Engineer: The site on this type II toxin-antitoxin VapC family toxin sets hydrophobic helix surfaces beside acidic side chains and exposed loop backbone. A nanobody has to cover the greasy parts while satisfying the polar groups next to them.

The target sequence is MTALHLDTHVVVWLYIERHDKIPPDTRARISREPVRHSPIVRLELAYLQEIGRLTDSPDQVLGELDSALGLTETTHPFGHVVDKAAHPILGQPWFTRDPFDRLIVATALAEKSLLVTGDARIREHLPDHTIWD

The starting nanobody is QVQLQESGGGLVQAGGSLRLSCAASGSSLTMINWDWDRQAPGKQRELVATITGDGITNYADSVKGRFTISRDNAKNTVYLQMNSLKPEDTAVYYCNAETTYKGRTLLDYWGQGTQVTVSS

Here is the predicted structure of the unmutated complex.
Amino acid sequence: MTALHLDTHVVVWLYIERHDKIPPDTRARISREPVRHSPIVRLELAYLQEIGRLTDSPDQVLGELDSALGLTETTHPFGHVVDKAAHPILGQPWFTRDPFDRLIVATALAEKSLLVTGDARIREHLPDHTIWD
Amino acid sequence: QVQLQESGGGLVQAGGSLRLSCAASGSSLTMINWDWDRQAPGKQRELVATITGDGITNYADSVKGRFTISRDNAKNTVYLQMNSLKPEDTAVYYCNAETTYKGRTLLDYWGQGTQVTVSS
């Protein structure tokens, strides 16, 4: 069974209860379908805490969302994810140079899952592999 | 959940001064960039002043030299010192706070506004 993969900003918005930032149909799917995240999302949460943007730890954020939504970190082999991020995406040059964005996208693709993201650039380039509405 | 509370508005004579405050509370996120906007009756909302995380300020031409934006990071608070007030400054003043990540707004909030009335 494929899961929805949550981008970092979606995890943050769910945690701080800014549900208005997420389209209603997307919120409904998050509530009823299996949800996962890349280990890179955990790294970005740690970075946000390190630079003072987020006051709570990744363990607090992800632990609360596991309890509320069953959000879990993928166990997909990370080497495979890195290989996908290191090569053209679906036969096309990458549309971003941000290695964290590449790894988050590659994780969802490696698991044949949809990425839940509000990022317009990702959605524009991967309309069949993302949801936002 | 983050709440922004403006304070310091009121009635003041032309030529007088007021100091507005806006404090963010209840946040798991730290606000980095702050704006003050205003809206006079029957007018469109306009940007008055901005202050970025690096402390860079910008002002609308109509308030330059009279208004000063500042902040206190320890109190998660932004201020607007308004001097030499004119009847044209009469408006509801709103604060906005945001936090960013990788050059993009991660989150933003608006206050409910505080009334400033300048009598002649």
């Amino acid at each position: 069974m494929t899961a929805l993969h949550l981008d970092t900003h979606v995890v943050v918005w769910l945690y701080i209860e800014r549900h208005d930032k997420i389209p209603p149909d997307t919120r409904a799917r998050i509530s009823r379908e299996p949800v996962r995240h890349s280990p890179i999302v955990r790294l970005e949460l740690a970075y946000l805490q390190e630079i003072g943007r987020l006051t709570d730890s990744p363990d607090q954020v992800l632990g609360e969302l596991d309890s509320a939504l069953g959000l879990t970190e993928t166990t997909h082999p990370f080497g495979h994810v890195v290989d996908k991020a290191a090569h053209p995406i679906l036969g096309q040059p990458w549309f971003t140079r941000d290695p964290f964005d590449r790894l988050i996208v590659a994780t969802a693709l490696a698991e044949k899952s949809l990425l839940v993201t509000g990022d317009a650039r990702i959605r524009e380039h991967l309309p069949d592999h993302t949801i936002w509405d | 959940q983050v709440q922004l509370q403006e304070s310091g508005g009121g009635l003041v004579q032309a030529g007088g001064s007021l100091r507005l405050s806006c404090a963010a509370s209840g946040s798991s996120l730290t606000m980095i960039n702050w704006d003050w906007d205003r809206q006079a009756p029957g007018k469109q909302r306009e940007l008055v002043a901005t202050i970025t995380g690096d402390g860079i300020t910008n002002y609308a031409d109509s308030v330059k030299g009279r208004f000063t934006i500042s902040r206190d990071n320890a109190k998660n608070t932004v201020y607007l010192q308004m001097n030499s007030l004119k009847p044209e400054d009469t408006a509801v003043y709103y604060c906005n706070a945001e936090t960013t990540y990788k050059g993009r707004t991660l989150l933003d909030y608006w206050g409910q506004g505080t009334q400033v009335t300048v009598s002649s």

Analyst: All structures and binding effects here are computed, not measured. Numbering runs sequentially along each chain, not by an antibody scheme, and every replacement is in the binder.

Engineer: Does binding go down after p.Ser28Asp in CDR1? The serine hydrogen-bonds to target Thr55 and Asp56.

Analyst: Yes, predicted binding goes down, so the starting design remains the running best. The mutant has no reliable pose, perhaps because its new carboxylate repels target Asp56.

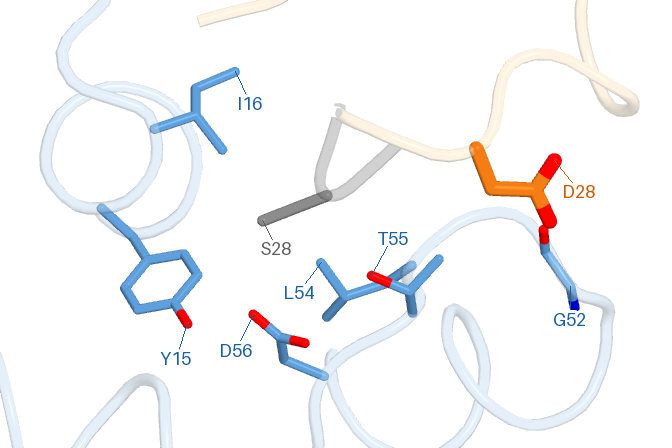
The p.Ser28Asp mutant is laid onto the earlier pose, with the old side chain gray, the new one orange and target residues, including Thr55 and Asp56, blue. The close-ups each come from a single predicted structure, whose polar contacts are dashed; a bond that most other predictions lack is treated as absent in the text.

Engineer: In CDR3, Arg104 forms a salt bridge with target Asp119. What consequence does p.Arg104Ile have?

Analyst: Modelled binding becomes stronger, and this mutant is now the running best. Isoleucine rests against target His9, Trp13 and Asp119. Covering the two rings is probably worth more than the salt bridge, whose charges are costly to strip of water.

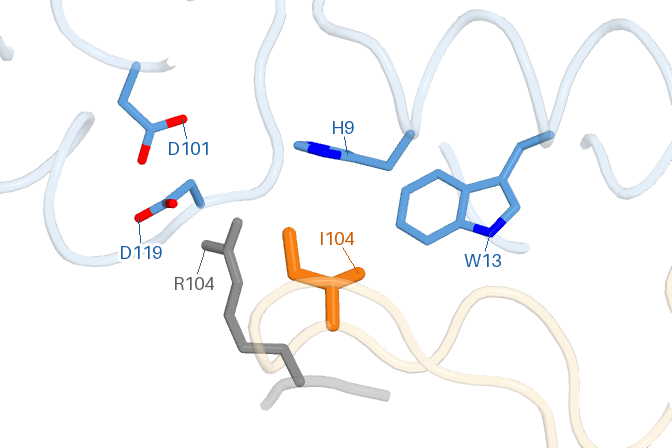
The p.Arg104Ile replacement is shown with target His9, Trp13, Asp101 and Asp119.

Engineer: Determine whether binding rises after p.Ser28Tyr + p.Ile104Val + p.Leu106Met. The first two positions make the contacts just described, while Leu106 touches target His9 and Leu48 and hydrogen-bonds through its backbone to target Trp13.

Analyst: No, it is predicted to fall sharply. No dependable pose emerges, and the loss cannot be assigned to one replacement.

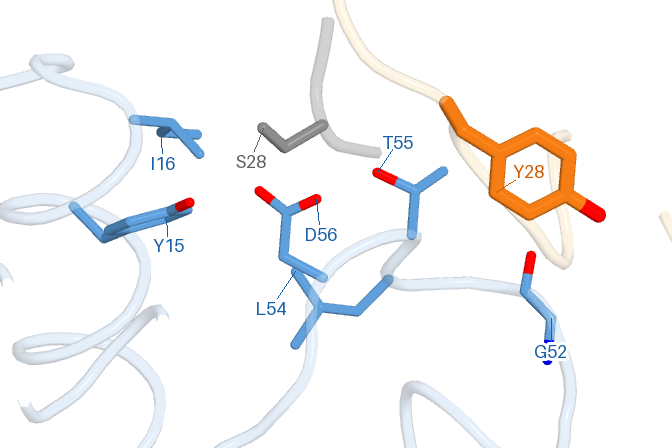
The p.Ser28Tyr replacement is overlaid on the earlier pose near target Tyr15, Thr55 and Asp56.

Engineer: Does binding drop with p.Ser28Asn + p.Leu29Phe + p.Ile104Leu? Besides revisiting two positions, this alters CDR1's Leu29, which lies against target Val12, Ile16 and Leu54.

Analyst: Yes, computed binding drops. Asn28 keeps the hydrogen bonds and Phe29 adds target Arg53, but Leu104 reaches only target His9, and binder Leu107 leaves target Arg18. Thinner CDR3 packing may be responsible, though no replacement is isolated.

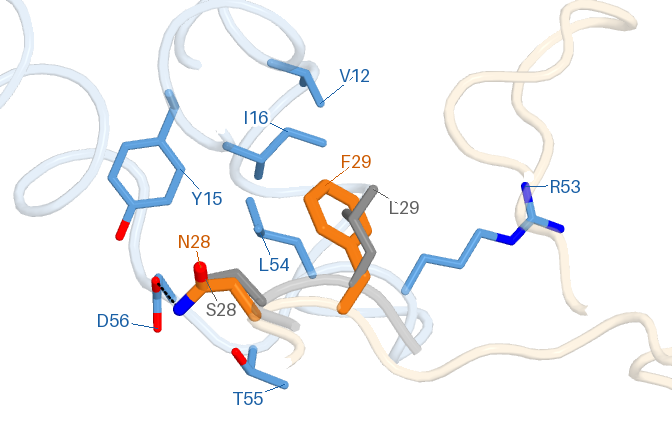
The p.Ser28Asn + p.Leu29Phe pair appears with target Val12, Ile16, Arg53 and Asp56.

Engineer: Binder Tyr101 hydrogen-bonds to target Glu44 and nestles against it and target Tyr47 and Leu48. What does p.Tyr101Pro do?

Analyst: Predicted binding becomes much weaker, with no trustworthy placement. Proline lacks the aromatic ring and hydroxyl and constrains the backbone, so it probably costs both contacts and CDR3 shape.

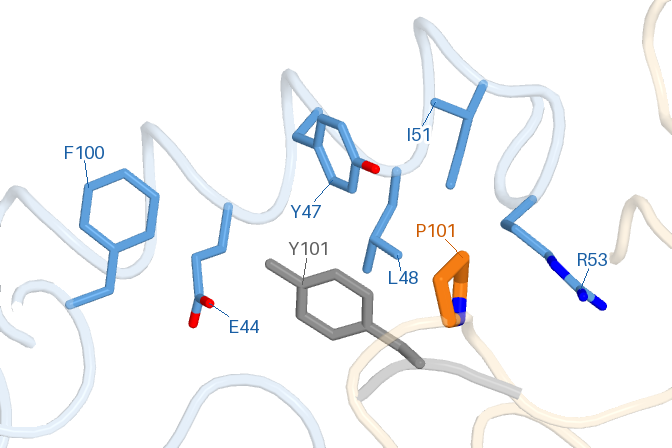
The p.Tyr101Pro replacement is shown with target Glu44, Tyr47 and Leu48.

Engineer: Determine whether binding rises after p.Glu98His, at a CDR3 position with no stable target contact.

Analyst: No, it falls steeply in the model. Histidine makes no lasting contact either. Binder Thr105 gains a backbone hydrogen bond to target Trp13, but binder Ser28 loses its bonds to target Thr55 and Asp56. The effect seems indirect, perhaps through loop positioning.

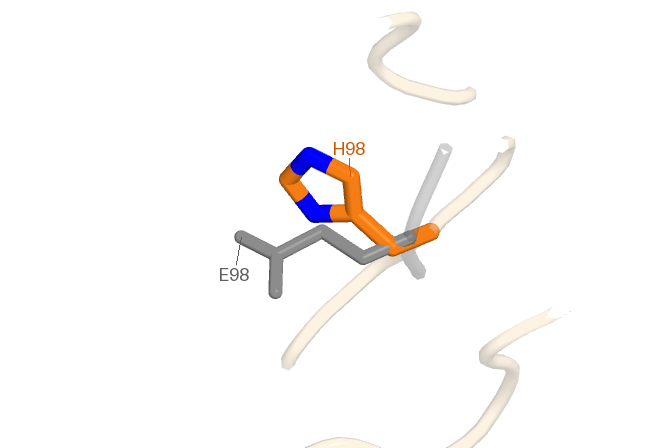
The p.Glu98His replacement is shown with no target residue close enough to draw.

Engineer: Leu107 in CDR3 leans on target Ile16 and Arg18. Does binding go down after p.Leu107Gly?

Analyst: No, predicted binding goes up instead, by a large margin, and Gly107 joins Ile104 in the running best. Glycine only grazes target Arg18. However, binder Thr105 gains a backbone hydrogen bond to target Trp13, and binder Leu106 reaches target Val12, while binder Leu29 gives up target Val12 and Leu54. Glycine's flexibility may let CDR3 settle against the helix.

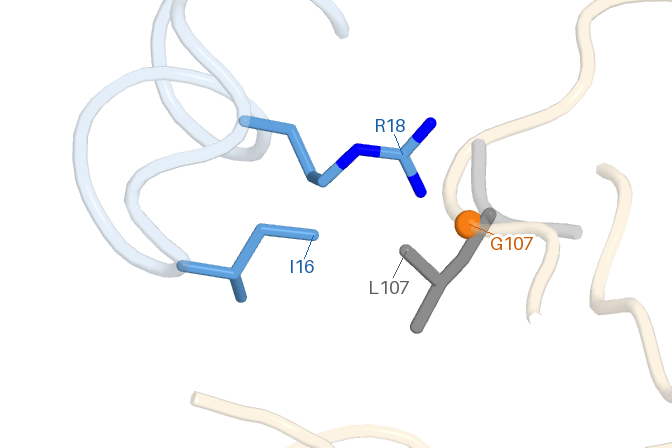
The p.Leu107Gly replacement appears beside target Ile16 and Arg18.

Engineer: Given that backbone bond from binder Thr105 to target Trp13, what consequence does p.Thr105Ile have?

Analyst: Essentially none is predicted, so the running best stays. The bond survives, presumably because it does not depend on the threonine side chain.

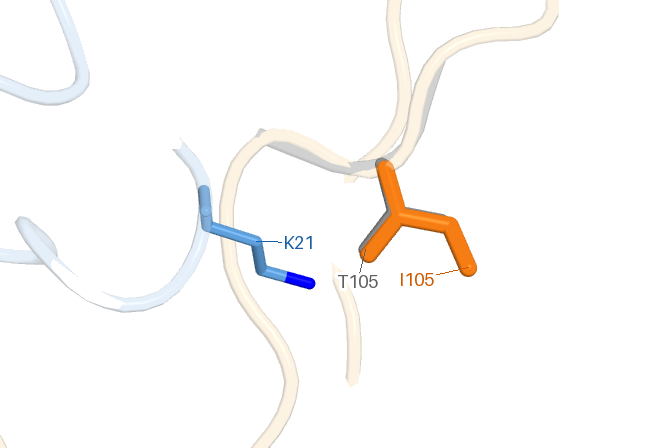
The p.Thr105Ile replacement is shown with target Lys21.

Engineer: Determine whether binding rises after p.Thr100Ser + p.Asp108Gly + p.Tyr109His, all in CDR3. The backbones of Thr100 and Asp108 hydrogen-bond to target Arg53 and Arg18, respectively. Asp108 also forms salt bridges with target Arg18 and Lys21, and Tyr109 brushes target Ile16 and Arg18.

Analyst: No, computed binding falls a long way. Both backbone bonds persist and His109 skims target Arg18, but the salt bridges vanish. Their loss is a plausible cause, although the other replacements may contribute.

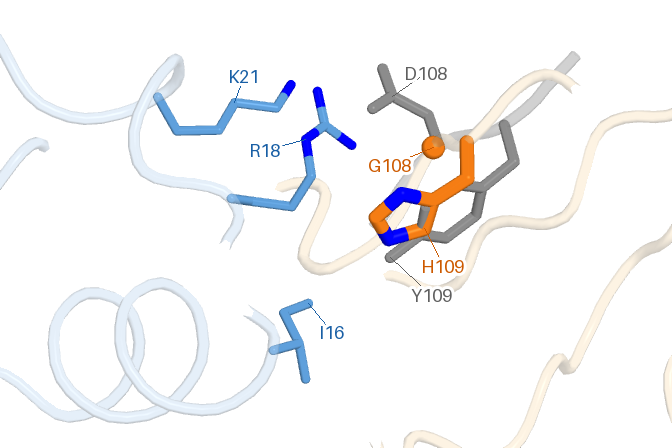
The p.Asp108Gly + p.Tyr109His pair appears with target Ile16, Arg18 and Lys21.

Engineer: Does binding decline with p.Ser28Gly + p.Leu29Glu + p.Asp108Lys? Ser28 now touches target Tyr15 besides making its hydrogen bonds, Leu29 meets target Ile16, and Asp108 holds those salt bridges.

Analyst: Yes, a large decline is predicted, and the pose is uncertain. Glutamate brings charge to a hydrophobic contact, and lysine would face two positive target residues. Either could hurt, as could losing the serine.

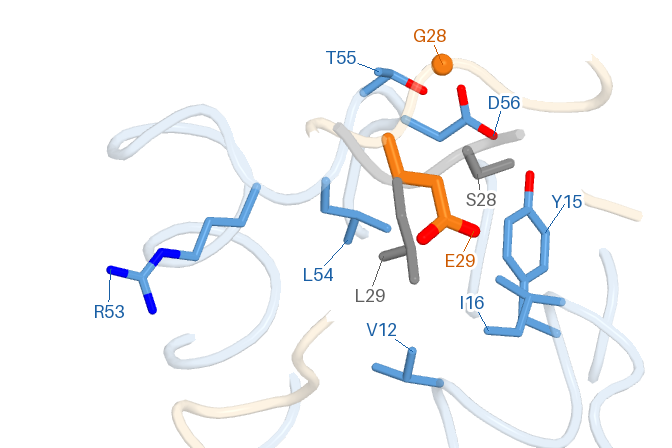
The p.Ser28Gly + p.Leu29Glu pair is overlaid on the earlier pose near target Tyr15, Ile16 and Thr55.

Engineer: Lys102 in CDR3 pairs with target Glu44, Asp98 and Asp101. What follows from p.Lys102Arg?

Analyst: Expected binding is about unchanged, and lysine stays. Arginine keeps the salt bridges and adds contact with target Phe100, while binder Tyr101 loses target Tyr47. Positive charge seems to be what this acidic cluster needs.

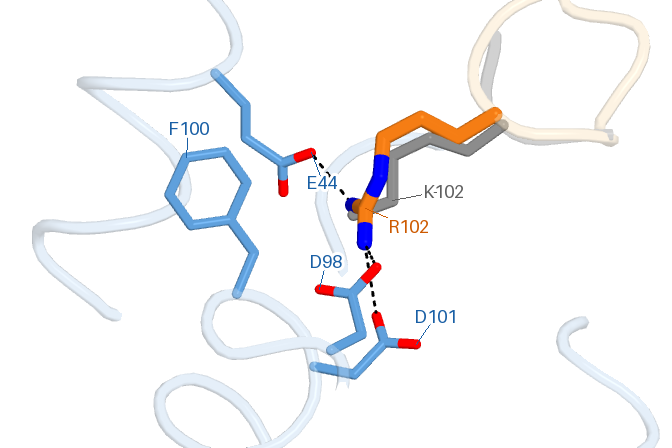
The p.Lys102Arg replacement is shown with target Glu44, Asp98, Phe100 and Asp101.

Engineer: Determine whether binding rises after p.Leu106Asp. The leucine sits against target His9, Val12 and Leu48, with its backbone bonded to target Trp13.

Analyst: No, modelled binding falls heavily, and no convincing pose remains. Burying a carboxylate in this largely nonpolar patch is probably too costly.

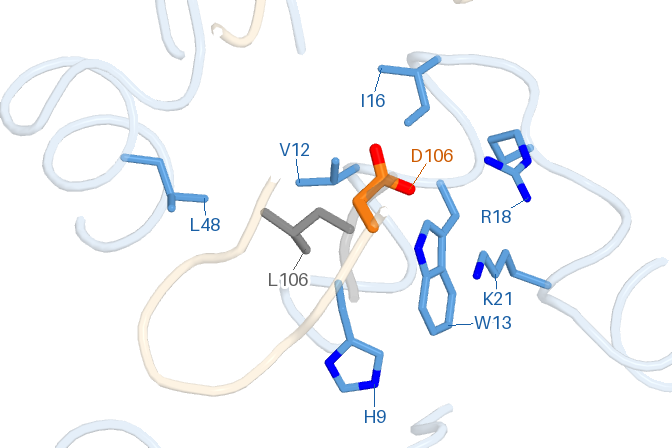
The p.Leu106Asp mutant is laid onto the earlier pose near target His9, Val12, Trp13 and Leu48.

Engineer: Binder Tyr109 makes only glancing contact with target Ile16 and Arg18. Does binding go down after p.Tyr109Val?

Analyst: Yes, it goes down in the prediction. Valine makes no persistent target contact, but losing so light a touch hardly explains the result.

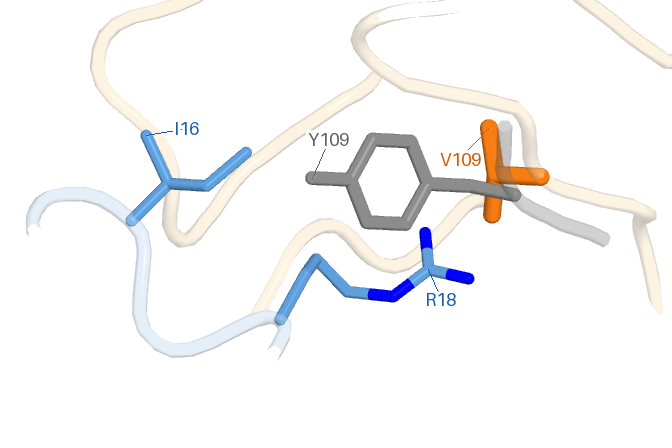
The p.Tyr109Val replacement appears with target Ile16 and Arg18.

Engineer: What consequence does p.Ser27Lys + p.Leu29Val + p.Lys102Asn have? Ser27 in CDR1 grazes target Thr55, Leu29 touches target Ile16, and Lys102 engages the acidic cluster.

Analyst: Predicted binding becomes weaker. Lys27 meets target Tyr15 and forms salt bridges with target Glu17 and Glu64, and Val29 retains target Ile16. Asn102, though, scarcely reaches target Asp98 and Asp101. Losing that charge may outweigh the gains, but the replacements are not separated.

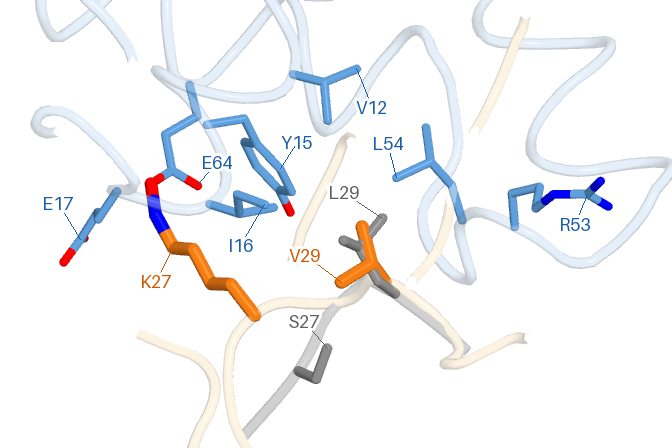
The p.Ser27Lys + p.Leu29Val pair is shown with target Tyr15, Ile16, Glu17 and Glu64.

Engineer: Determine whether binding rises after p.Thr30Ile + p.Thr52Asp + p.Thr105Ile. CDR1's Thr30 hydrogen-bonds to the backbone of target Gly52 and Arg53, CDR2's Thr52 has no stable contact, and binder Thr105 bonds to target Trp13.

Analyst: Yes, computed binding rises, and all three enter the running best. Ile30 keeps the backbone bond to target Arg53 and trades the other for packing against target Gly52, Arg53 and Thr55. Binder Asp52 makes no steady contact, and Ile105 keeps its bond. Since p.Thr105Ile alone is neutral, the new packing is a plausible explanation, but an effect of Asp52 or of the combination remains possible.

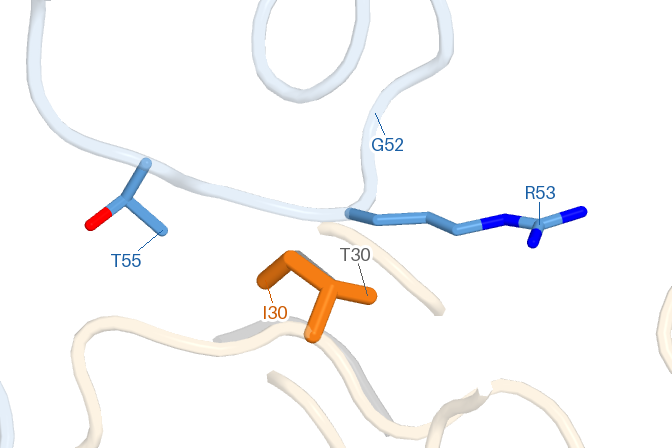
The p.Thr30Ile replacement appears with target Gly52, Arg53 and Thr55.

Engineer: Binder Ser28 still bonds to target Thr55 and Asp56. Does binding drop after p.Ser28Arg?

Analyst: No, it is predicted to stay about level, so serine remains. Arginine keeps the backbone bonds to target Thr55 and loses target Asp56, but gains a salt bridge with target Glu64, plus packing and a hydrogen bond with target Tyr15. These changes may roughly cancel.

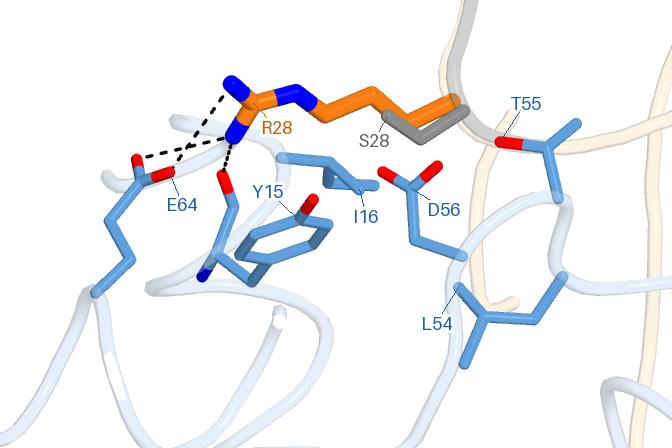
The p.Ser28Arg replacement is shown with target Tyr15, Thr55, Asp56 and Glu64.

Engineer: Which design is best overall?

Analyst: It carries p.Thr30Ile + p.Thr52Asp + p.Arg104Ile + p.Thr105Ile + p.Leu107Gly. Its predicted binding is far better than the starting design's, and its interface is confidently modelled.

Its sequence is QVQLQESGGGLVQAGGSLRLSCAASGSSLIMINWDWDRQAPGKQRELVATIDGDGITNYADSVKGRFTISRDNAKNTVYLQMNSLKPEDTAVYYCNAETTYKGIILGDYWGQGTQVTVSS

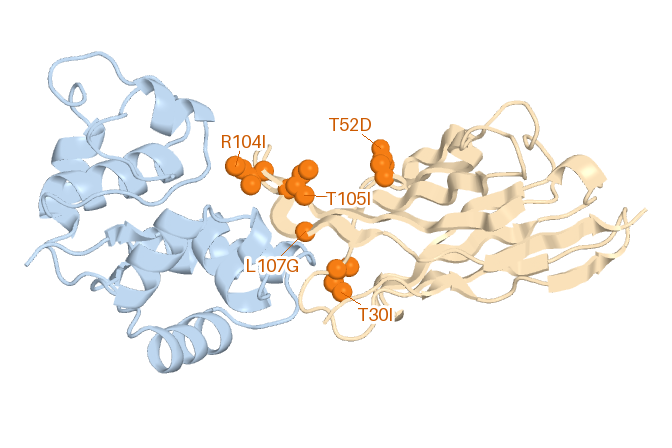
The whole final complex shows the target in pale blue and the binder in pale orange, with side chains that differ from the start as orange spheres.

Engineer: What does this target want from a binder?

Analyst: The predictions favor a CDR3 with aromatic Tyr101, a positive residue at 102 for the acidic cluster, and hydrophobic Ile104 and Leu106 around target His9 and Trp13. They prefer glycine to leucine at binder position 107, and probably an acid at 108 facing target Arg18 and Lys21. In CDR1, they favor backbone bonds to target Arg53 and Thr55, with serine or arginine at 28 and, less certainly, nonpolar residues at 29 and 30. They argue against aspartate at binder positions 28 and 106, proline at 101, and treating binder Glu98 or Tyr109 as free to change just because they make little contact.